The target is a PsbP C-terminal domain-containing protein from an unclassified member of the Elusimicrobiota, and the sequence shown may be one domain of a longer protein. The binder is a nanobody, a single antibody domain that reaches its target mainly through three loops, CDR1, CDR2 and CDR3. Residues are numbered sequentially along each chain, not by an antibody scheme.

Target sequence: MNGNEQLEGTLYTNLAFKFSIRFPEGWKVKDGDGENVVKHAFGPTRGAMNVSIAHPDEERLRALGPDSLEEALNLLMESSVHSLVLQLAGEVVSQSLGVVNGMPAAYCQVNAVHLDHATGRTPMVFQQILCYKHGLIYMVTAAVRAEDMKFFDAAIKESFASFTVSD

Starting binder sequence: QVQLQESGGGLVQAGGSLRLSCAASGRTDLEHEMGWFRQAPGKEREFVAAIDLLLGLTNYADSVKGRFTISRDNAKNTVYLQMNSLKPEDTAVYYCAAGFVPGKTGEYDYWGQGTQVTVSS

Structures and changes in binding alike are computed by a model that judges predicted interfaces; nothing here is measured.

The site is built mostly from target helices. Leu61, Leu64, Leu75 and Leu76 offer a greasy surface, Ser79, Ser80, His82 and Ser83 a polar stripe, and Glu59 and Arg60 charge. Loop residues His55, Pro56 and Asp57 lie at one edge, and Ile137 and Met139 come from strands. In the starting pose, the binder's CDR2 leucines cover much of this surface, CDR1 lies near Arg60, and CDR3 reaches His82.

## Mutant 1: position 54

The swap is isoleucine in place of Leu54 in CDR2. Leu54 rests against the target's Arg60, Leu61, Leu76 and Ser79, while its backbone hydrogen-bonds with that of Asp57.

Change: isoleucine in place of Leu54. Predicted effect on the binder's hold on the target: looser. The starting design remains the best design so far.

The model finds no reliable pose for the mutant, so its new contacts cannot be read. Isoleucine is as greasy and as large as leucine, so the likely problem is its different shape.

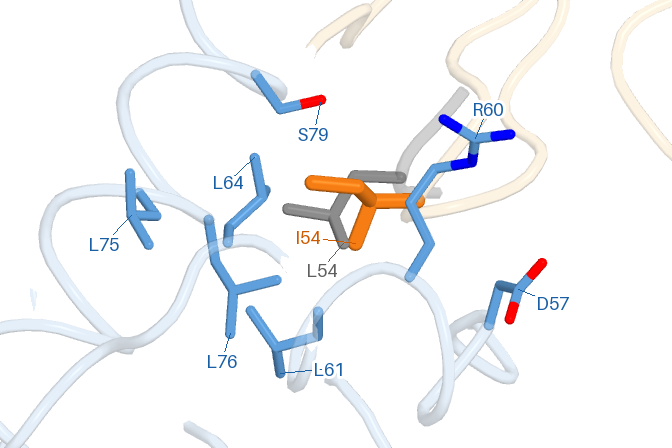
Isoleucine in place of Leu54, with the old side chain in gray, the new one in orange and target residues including Asp57, Arg60, Leu61 and Leu76 in blue. These views use one predicted model apiece and draw its polar contacts as dashes; the text goes by what most predictions agree on, which may be fewer bonds.

## Mutant 2: positions 54 and 108

This mutant has tyrosine in place of Leu54 and phenylalanine in place of Tyr108. Leu54 has the contacts just described; Tyr108, in CDR3, only grazes the target's His82.

The binder bearing both swaps is predicted to stick to the target worse than the best design so far, which stands.

Again no trustworthy pose emerges. Tyrosine's extra bulk and polar hydroxyl may suit the greasy surroundings of position 54 poorly, but the two swaps cannot be separated.

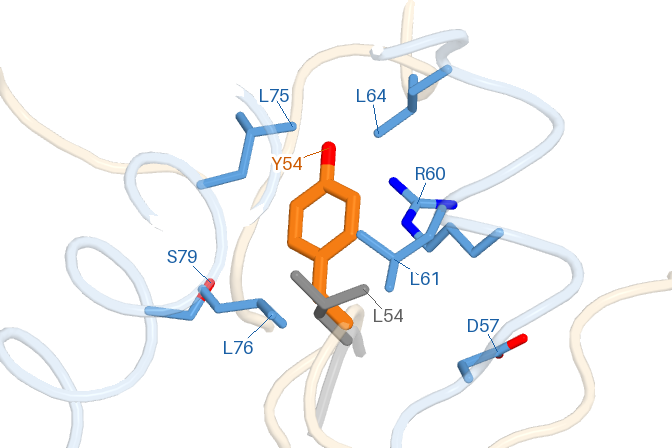
Tyrosine in place of Leu54, near the target's Arg60, Leu61, Leu76 and Ser79.

## Mutant 3: positions 53 and 58

Here isoleucine stands in place of Leu53 and phenylalanine in place of Thr58, both in CDR2. Leu53 lies against the target's Arg60, and Thr58 has a marginal contact with Glu35.

If the binder is given both swaps, it will likely bind the target worse. Neither is carried forward.

The mutant's placement is too uncertain to show replacement contacts. Phenylalanine is much larger than threonine and lacks its hydroxyl, which may matter beside charged Glu35, though either swap could be responsible.

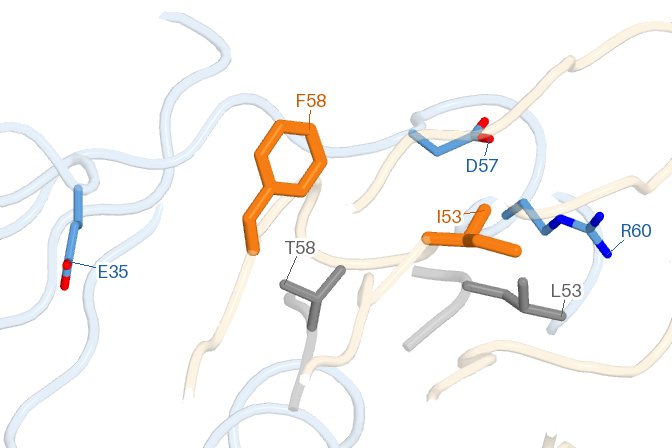
Isoleucine in place of Leu53 and phenylalanine in place of Thr58, with the target's Glu35, Asp57 and Arg60.

## Mutant 4: positions 29, 57 and 105

Three swaps come together: tyrosine in place of Asp29 in CDR1, isoleucine in place of Leu57 in CDR2, and valine in place of Thr105 in CDR3. Asp29 lightly meets the target's Arg60 and Leu64, Leu57 covers part of Ser83, and Thr105 brushes Leu86.

Change: tyrosine, isoleucine and valine in place of Asp29, Leu57 and Thr105. Predicted effect on the binder's hold on the target: looser. The best design so far is unchanged.

With no dependable pose, the contacts do not explain the result. One possibility is the loss of Asp29's negative charge near positive Arg60, but nothing isolates it.

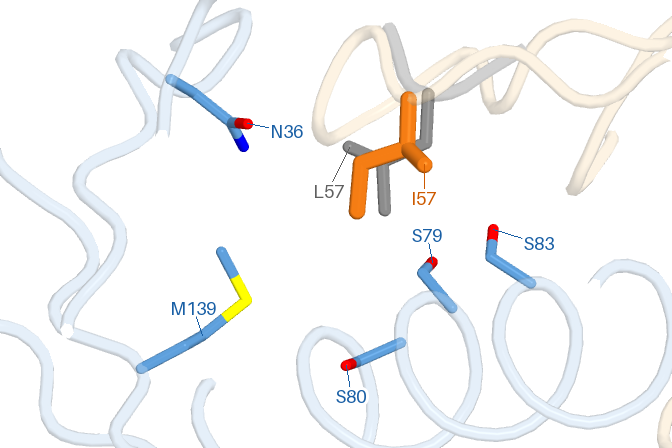
Isoleucine in place of Leu57, near the target's Asn36, Ser83 and Met139.

## Mutant 5: positions 53, 54 and 57

This mutant carries tyrosine in place of Leu53, glutamate in place of Leu54 and tyrosine in place of Leu57. The old leucines lie, respectively, against the target's Arg60; against Arg60, Leu61, Leu76 and Ser79; and against Ser83.

The binder bearing these three swaps is predicted to stick to the target worse than the best design so far, which is kept.

The model cannot place this mutant with confidence. A charged glutamate facing Leu61 and Leu76 is a plausible cost, but the tyrosines may share the blame.

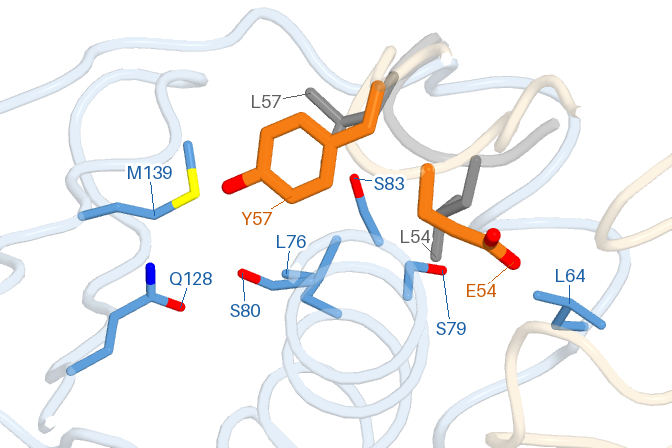
Glutamate in place of Leu54 and tyrosine in place of Leu57, laid onto the earlier design's pose, with the target's Leu76, Ser79 and Ser83.

## Mutant 6: position 55

The single swap is tyrosine in place of Leu55. This CDR2 leucine nestles among the target's Pro56, Ser79, Ser80 and Ile137.

If the binder is given tyrosine in place of Leu55, it will likely bind the target worse. Leu55 stays.

No firm pose shows where the tyrosine would go. Its larger, aromatic side chain probably does not fit the space that leucine fills.

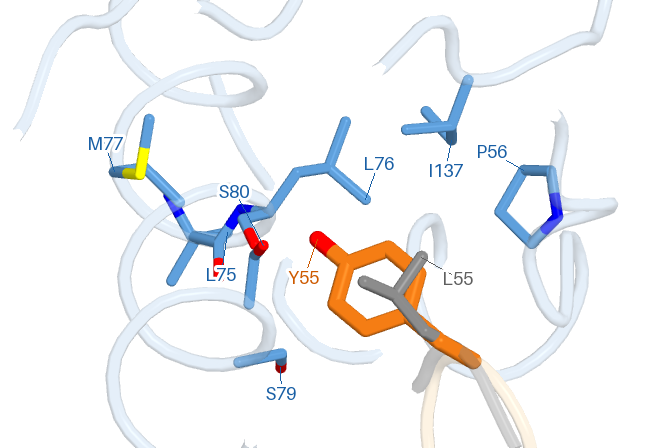
Tyrosine in place of Leu55, laid onto the earlier design's pose, with the target's Pro56, Ser79, Ser80 and Ile137.

## Mutant 7: positions 30 and 52

Aspartate goes in place of Leu30 in CDR1, and lysine in place of Asp52 in CDR2. Leu30 lightly touches the target's Arg60, Ala63 and Leu64; Asp52 hydrogen-bonds to Ser79.

Change: aspartate in place of Leu30 and lysine in place of Asp52. Predicted effect on the binder's hold on the target: looser. Both old residues remain.

The new arrangement is unresolved. Aspartate puts a charge beside greasy Ala63 and Leu64, a likely penalty, but the longer, oppositely charged Lys52 may also contribute.

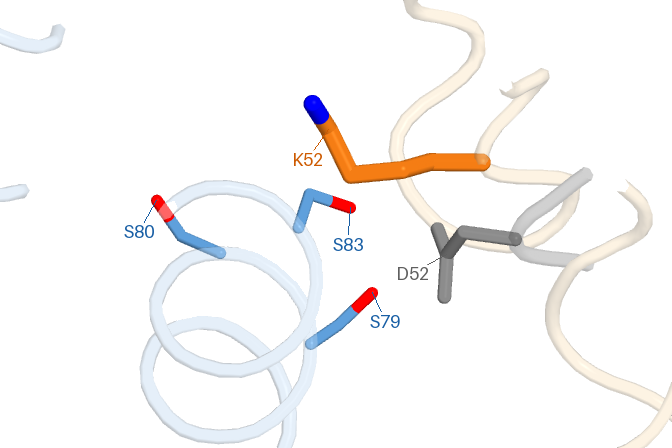
Lysine in place of Asp52, near the target's Ser79, Ser80 and Ser83.

## Mutant 8: position 54

Phenylalanine now takes the place of Leu54, which still meets the target's Arg60, Leu61, Leu76 and Ser79 and keeps its backbone pairing with Asp57.

The binder bearing phenylalanine in place of Leu54 is predicted to stick to the target worse than the best design so far, so leucine stays.

Once more the pose is unreliable. Phenylalanine is greasy too, so its larger aromatic ring, not polarity, is the likely difficulty.

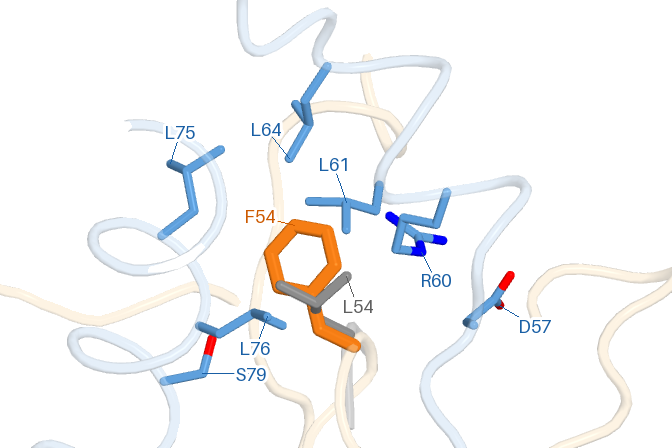
Phenylalanine in place of Leu54, near the target's Arg60, Leu61, Leu76 and Ser79.

## Mutant 9: position 56

The swap is asparagine in place of Gly56 in CDR2. Gly56 has no steady contact with the target.

If the binder is given asparagine in place of Gly56, it will likely bind the target better. Asn56 is carried forward in the new best design.

Asn56's side chain hydrogen-bonds to the backbone of the target's His55. Elsewhere, Phe47 gains contact with Leu86, Thr105 with Val85 and Tyr108 with His82, while Leu55 loses Pro56 and Leu57 loses Ser83. A polar side chain where glycine has none probably helps.

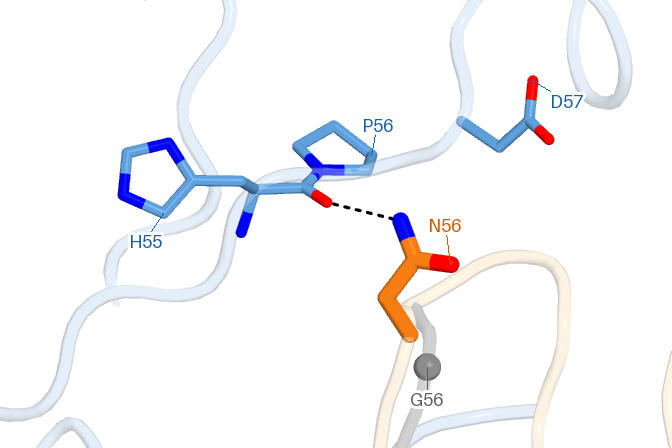
Asparagine in place of Gly56, beside the target's His55, Pro56 and Asp57.

## Mutant 10: position 57

Serine takes the place of Leu57, which in the best design so far makes only slight contact with the target's Asn36 and Ser83.

Change: serine in place of Leu57. Predicted effect on the binder's hold on the target: looser. Leu57 is retained.

No replacement contacts can be trusted. Serine is smaller and more polar, so lost greasy surface is a possible reason, though Leu57's slight contacts explain little.

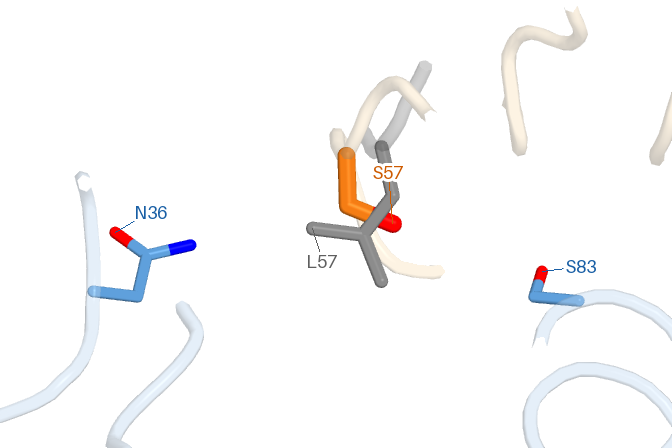
Serine in place of Leu57, near the target's Asn36 and Ser83.

## Mutant 11: positions 29, 33 and 52

This mutant has leucine in place of Asp29, alanine in place of Glu33 and asparagine in place of Asp52. Asp29 has no steady contact, Glu33 hydrogen-bonds to the target's His82 and lies against it, and Asp52 just reaches Ser79.

The binder bearing these three swaps is predicted to stick to the target far better than the best design so far. All three are carried forward.

Leu29 now covers Arg60 and Ala63, and its backbone hydrogen-bonds to Arg60. Asn52's side chain bonds to Ser79, including its backbone, and to Ser83. Ala33 keeps only a faint touch on His82, and His32 loses its bond to Ser79. Thr28, Leu30 and Leu57 also gain contacts. Swapping charge for greasy or neutral polar groups may help, but the gain belongs to the set.

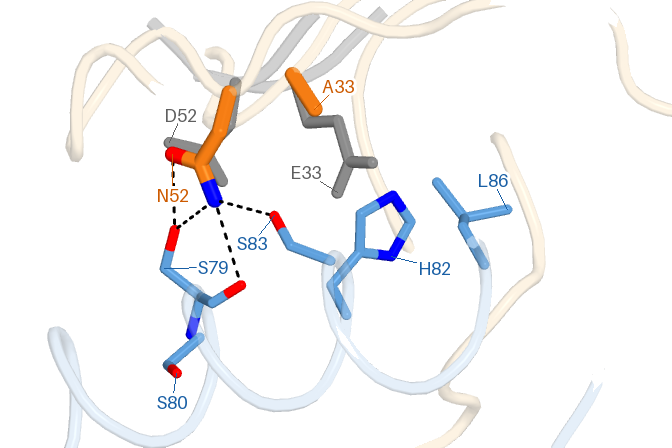
Asparagine in place of Asp52 and alanine in place of Glu33, with the target's Ser79, His82 and Ser83.

## Mutant 12: positions 99 and 105

Both swaps are in CDR3: alanine in place of Gly99 and alanine in place of Thr105. Gly99 has no steady contact; Thr105 lies against the target's Val81, Val85 and Val92.

If the binder is given both alanines, it will likely bind the target better. Both are carried forward.

Ala99 lightly meets His82, and Ala105 keeps Val81 and Val85 but loses Val92. His32 regains its bond to Ser79, while Thr28 loses its bond to Arg60. These mixed changes do not fully explain the gain; less polarity beside the valines may help.

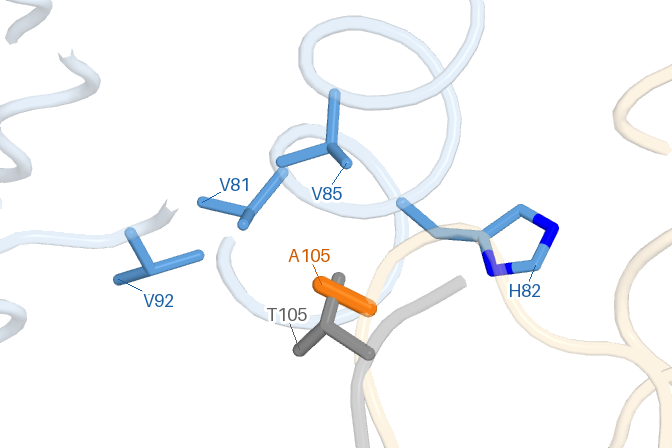
Alanine in place of Thr105, near the target's Val81, Val85 and Val92.

## Mutant 13: position 54

Glycine replaces Leu54, which now covers the target's Arg60, Leu61, Leu64 and Leu76 and pairs through its backbone with Asp57.

Change: glycine in place of Leu54. Predicted effect on the binder's hold on the target: far looser. Leu54 remains in the best design so far.

The model no longer gives a dependable pose. Glycine has no side chain to cover the target's leucines, which likely accounts for much of the loss.

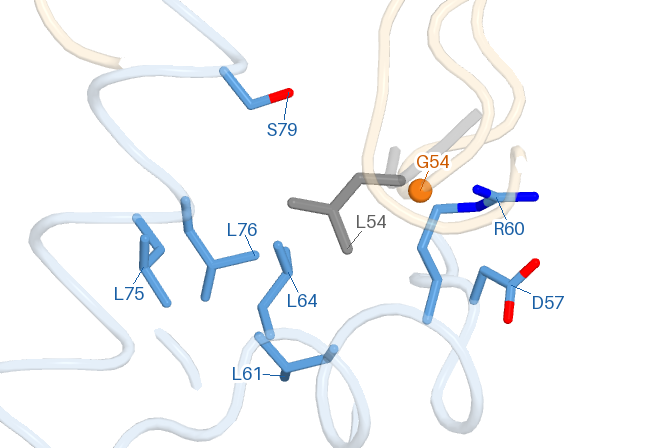
Glycine in place of Leu54, laid onto the earlier design's pose, with the target's Arg60, Leu61, Leu64 and Leu76.

## Mutant 14: positions 106 and 108

Leucine goes in place of Gly106 and isoleucine in place of Tyr108, both in CDR3. Gly106's backbone hydrogen-bonds to the target's His82; Tyr108 also bonds to His82 and lies against it.

The binder bearing both swaps is predicted to stick to the target worse than the best design so far, which keeps Gly106 and Tyr108.

Leu106 now meets Val92 and Ile108 meets Leu86, but both His82 bonds are gone, and Glu31 loses its backbone bond to Arg60. Greasy contact probably does not repay the lost polar contacts, though the swaps are not separated.

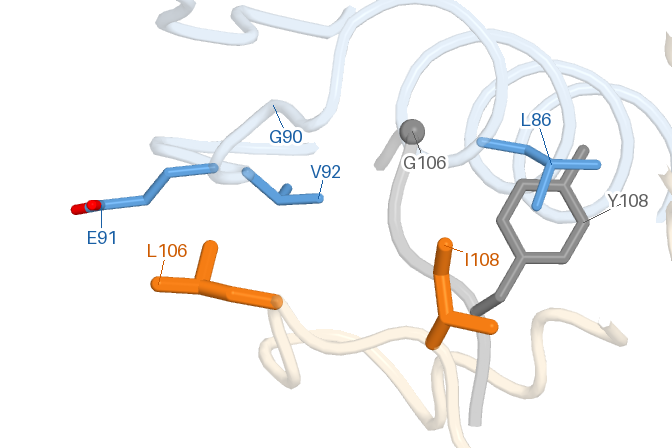
Leucine in place of Gly106 and isoleucine in place of Tyr108, with the old binder laid onto the new pose and the target's Leu86 and Val92 drawn.

## Mutant 15: position 30

Valine takes the place of Leu30, which rests against the target's Ala63 and Leu64.

If the binder is given valine in place of Leu30, it will likely bind the target far worse. Leu30 stays.

No reliable pose remains. Valine is greasy but smaller, so it probably fills the space beside Ala63 and Leu64 less well.

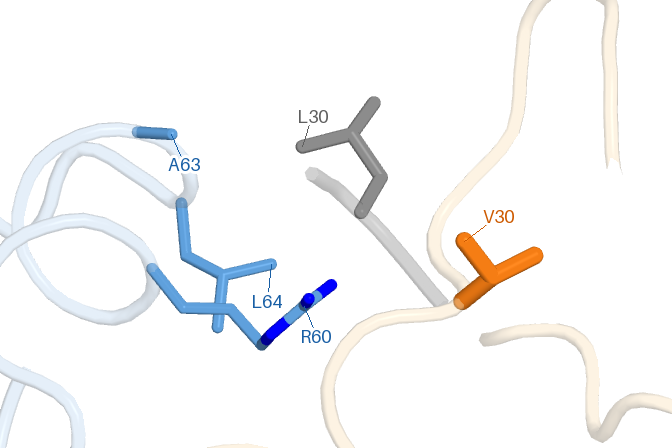
Valine in place of Leu30, laid onto the earlier design's pose, with the target's Arg60, Ala63 and Leu64.

## Mutant 16: position 32

Proline replaces His32 in CDR1. His32 hydrogen-bonds to the target's Ser79 and lies against Ser79 and His82.

Change: proline in place of His32. Predicted effect on the binder's hold on the target: far looser. His32 is kept.

Pro32 only skims Ser79. Leu29 also loses Glu59 and Ala63, and Leu55 loses Ile137. Proline's side chain has no polar group to replace histidine's bond, a likely part of the loss.

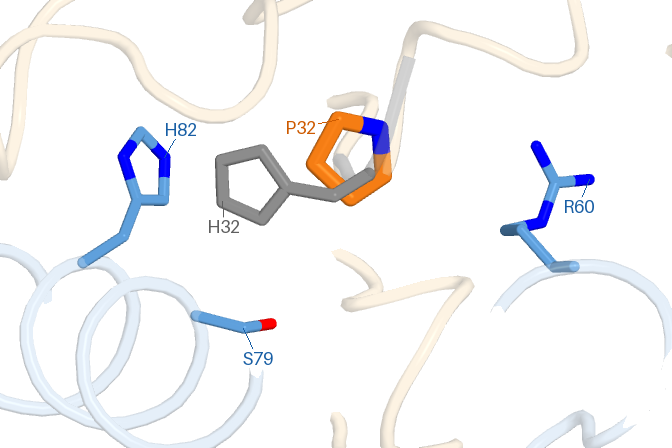
Proline in place of His32, near the target's Arg60, Ser79 and His82.

## Mutant 17: position 31

Isoleucine takes the place of Glu31 in CDR1, whose backbone hydrogen-bonds to the target's Arg60.

The binder bearing isoleucine in place of Glu31 is predicted to stick to the target better than the best design so far. Ile31 is carried forward.

The backbone bond to Arg60 survives, and Thr28's backbone gains one to the same residue. A backbone bond need not depend on glutamate's side chain, which may be why the swap is tolerated; the contacts do not fully explain the gain.

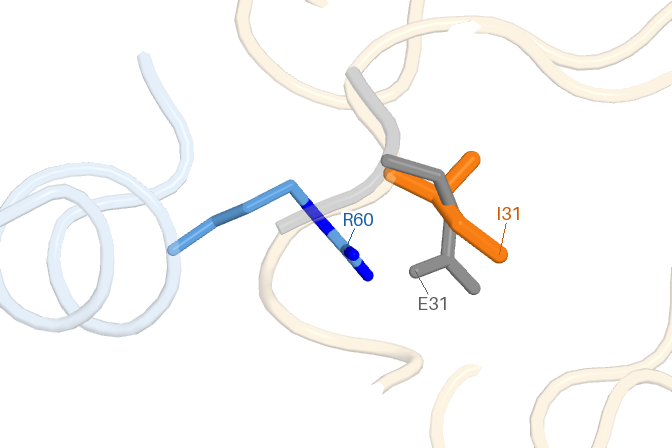
Isoleucine in place of Glu31, beside the target's Arg60.

## The overall best design

The best design overall is this last mutant, carrying Leu29, Ile31, Ala33, Asn52, Asn56, Ala99 and Ala105. It is predicted to bind far better than the starting design, with a confidently modelled interface.

Best binder sequence: QVQLQESGGGLVQAGGSLRLSCAASGRTLLIHAMGWFRQAPGKEREFVAAINLLLNLTNYADSVKGRFTISRDNAKNTVYLQMNSLKPEDTAVYYCAAAFVPGKAGEYDYWGQGTQVTVSS

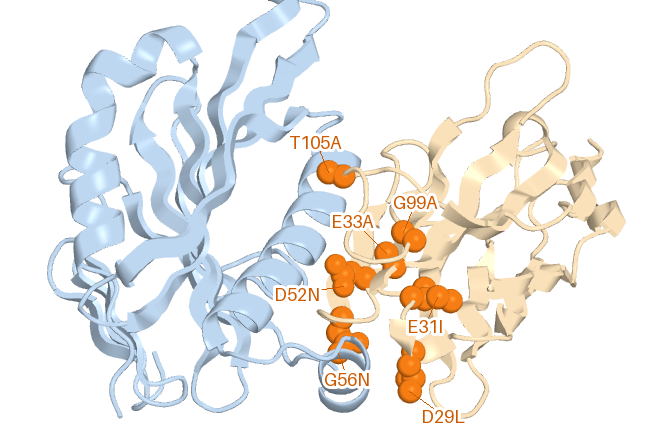
The whole complex, with the target in pale blue, the binder in pale orange and the side chains that differ from the start as orange spheres.

## What this target wants from a binder

The predictions favor a greasy CDR2 core. Leucine at 54 is the clearest case: isoleucine, phenylalanine and glycine each fail alone, and tyrosine and glutamate fail in company. Leucine is also favored over tyrosine at 55 and serine at 57. At 53 the case for leucine is weaker, since its replacements were tried only alongside others.

Around that core, the predictions favor small polar side chains that reach the target: asparagine at 56 for His55 and, as part of a set, asparagine at 52 for Ser79 and Ser83.

In CDR1, they favor leucine at 30, where even valine is costly, histidine at 32 for Ser79, and isoleucine at 31. Leucine at 29 looks useful but arrived with other swaps. In CDR3, alanine at 99 and 105 is favored as a pair, while Gly106 and Tyr108 appear worth keeping for His82.

What to avoid, on these predictions, is bulk or missing side chains at 54, a shortened side chain at 30, and proline at 32. Charge facing the target's leucines is also suspect, though it was tested only in combination.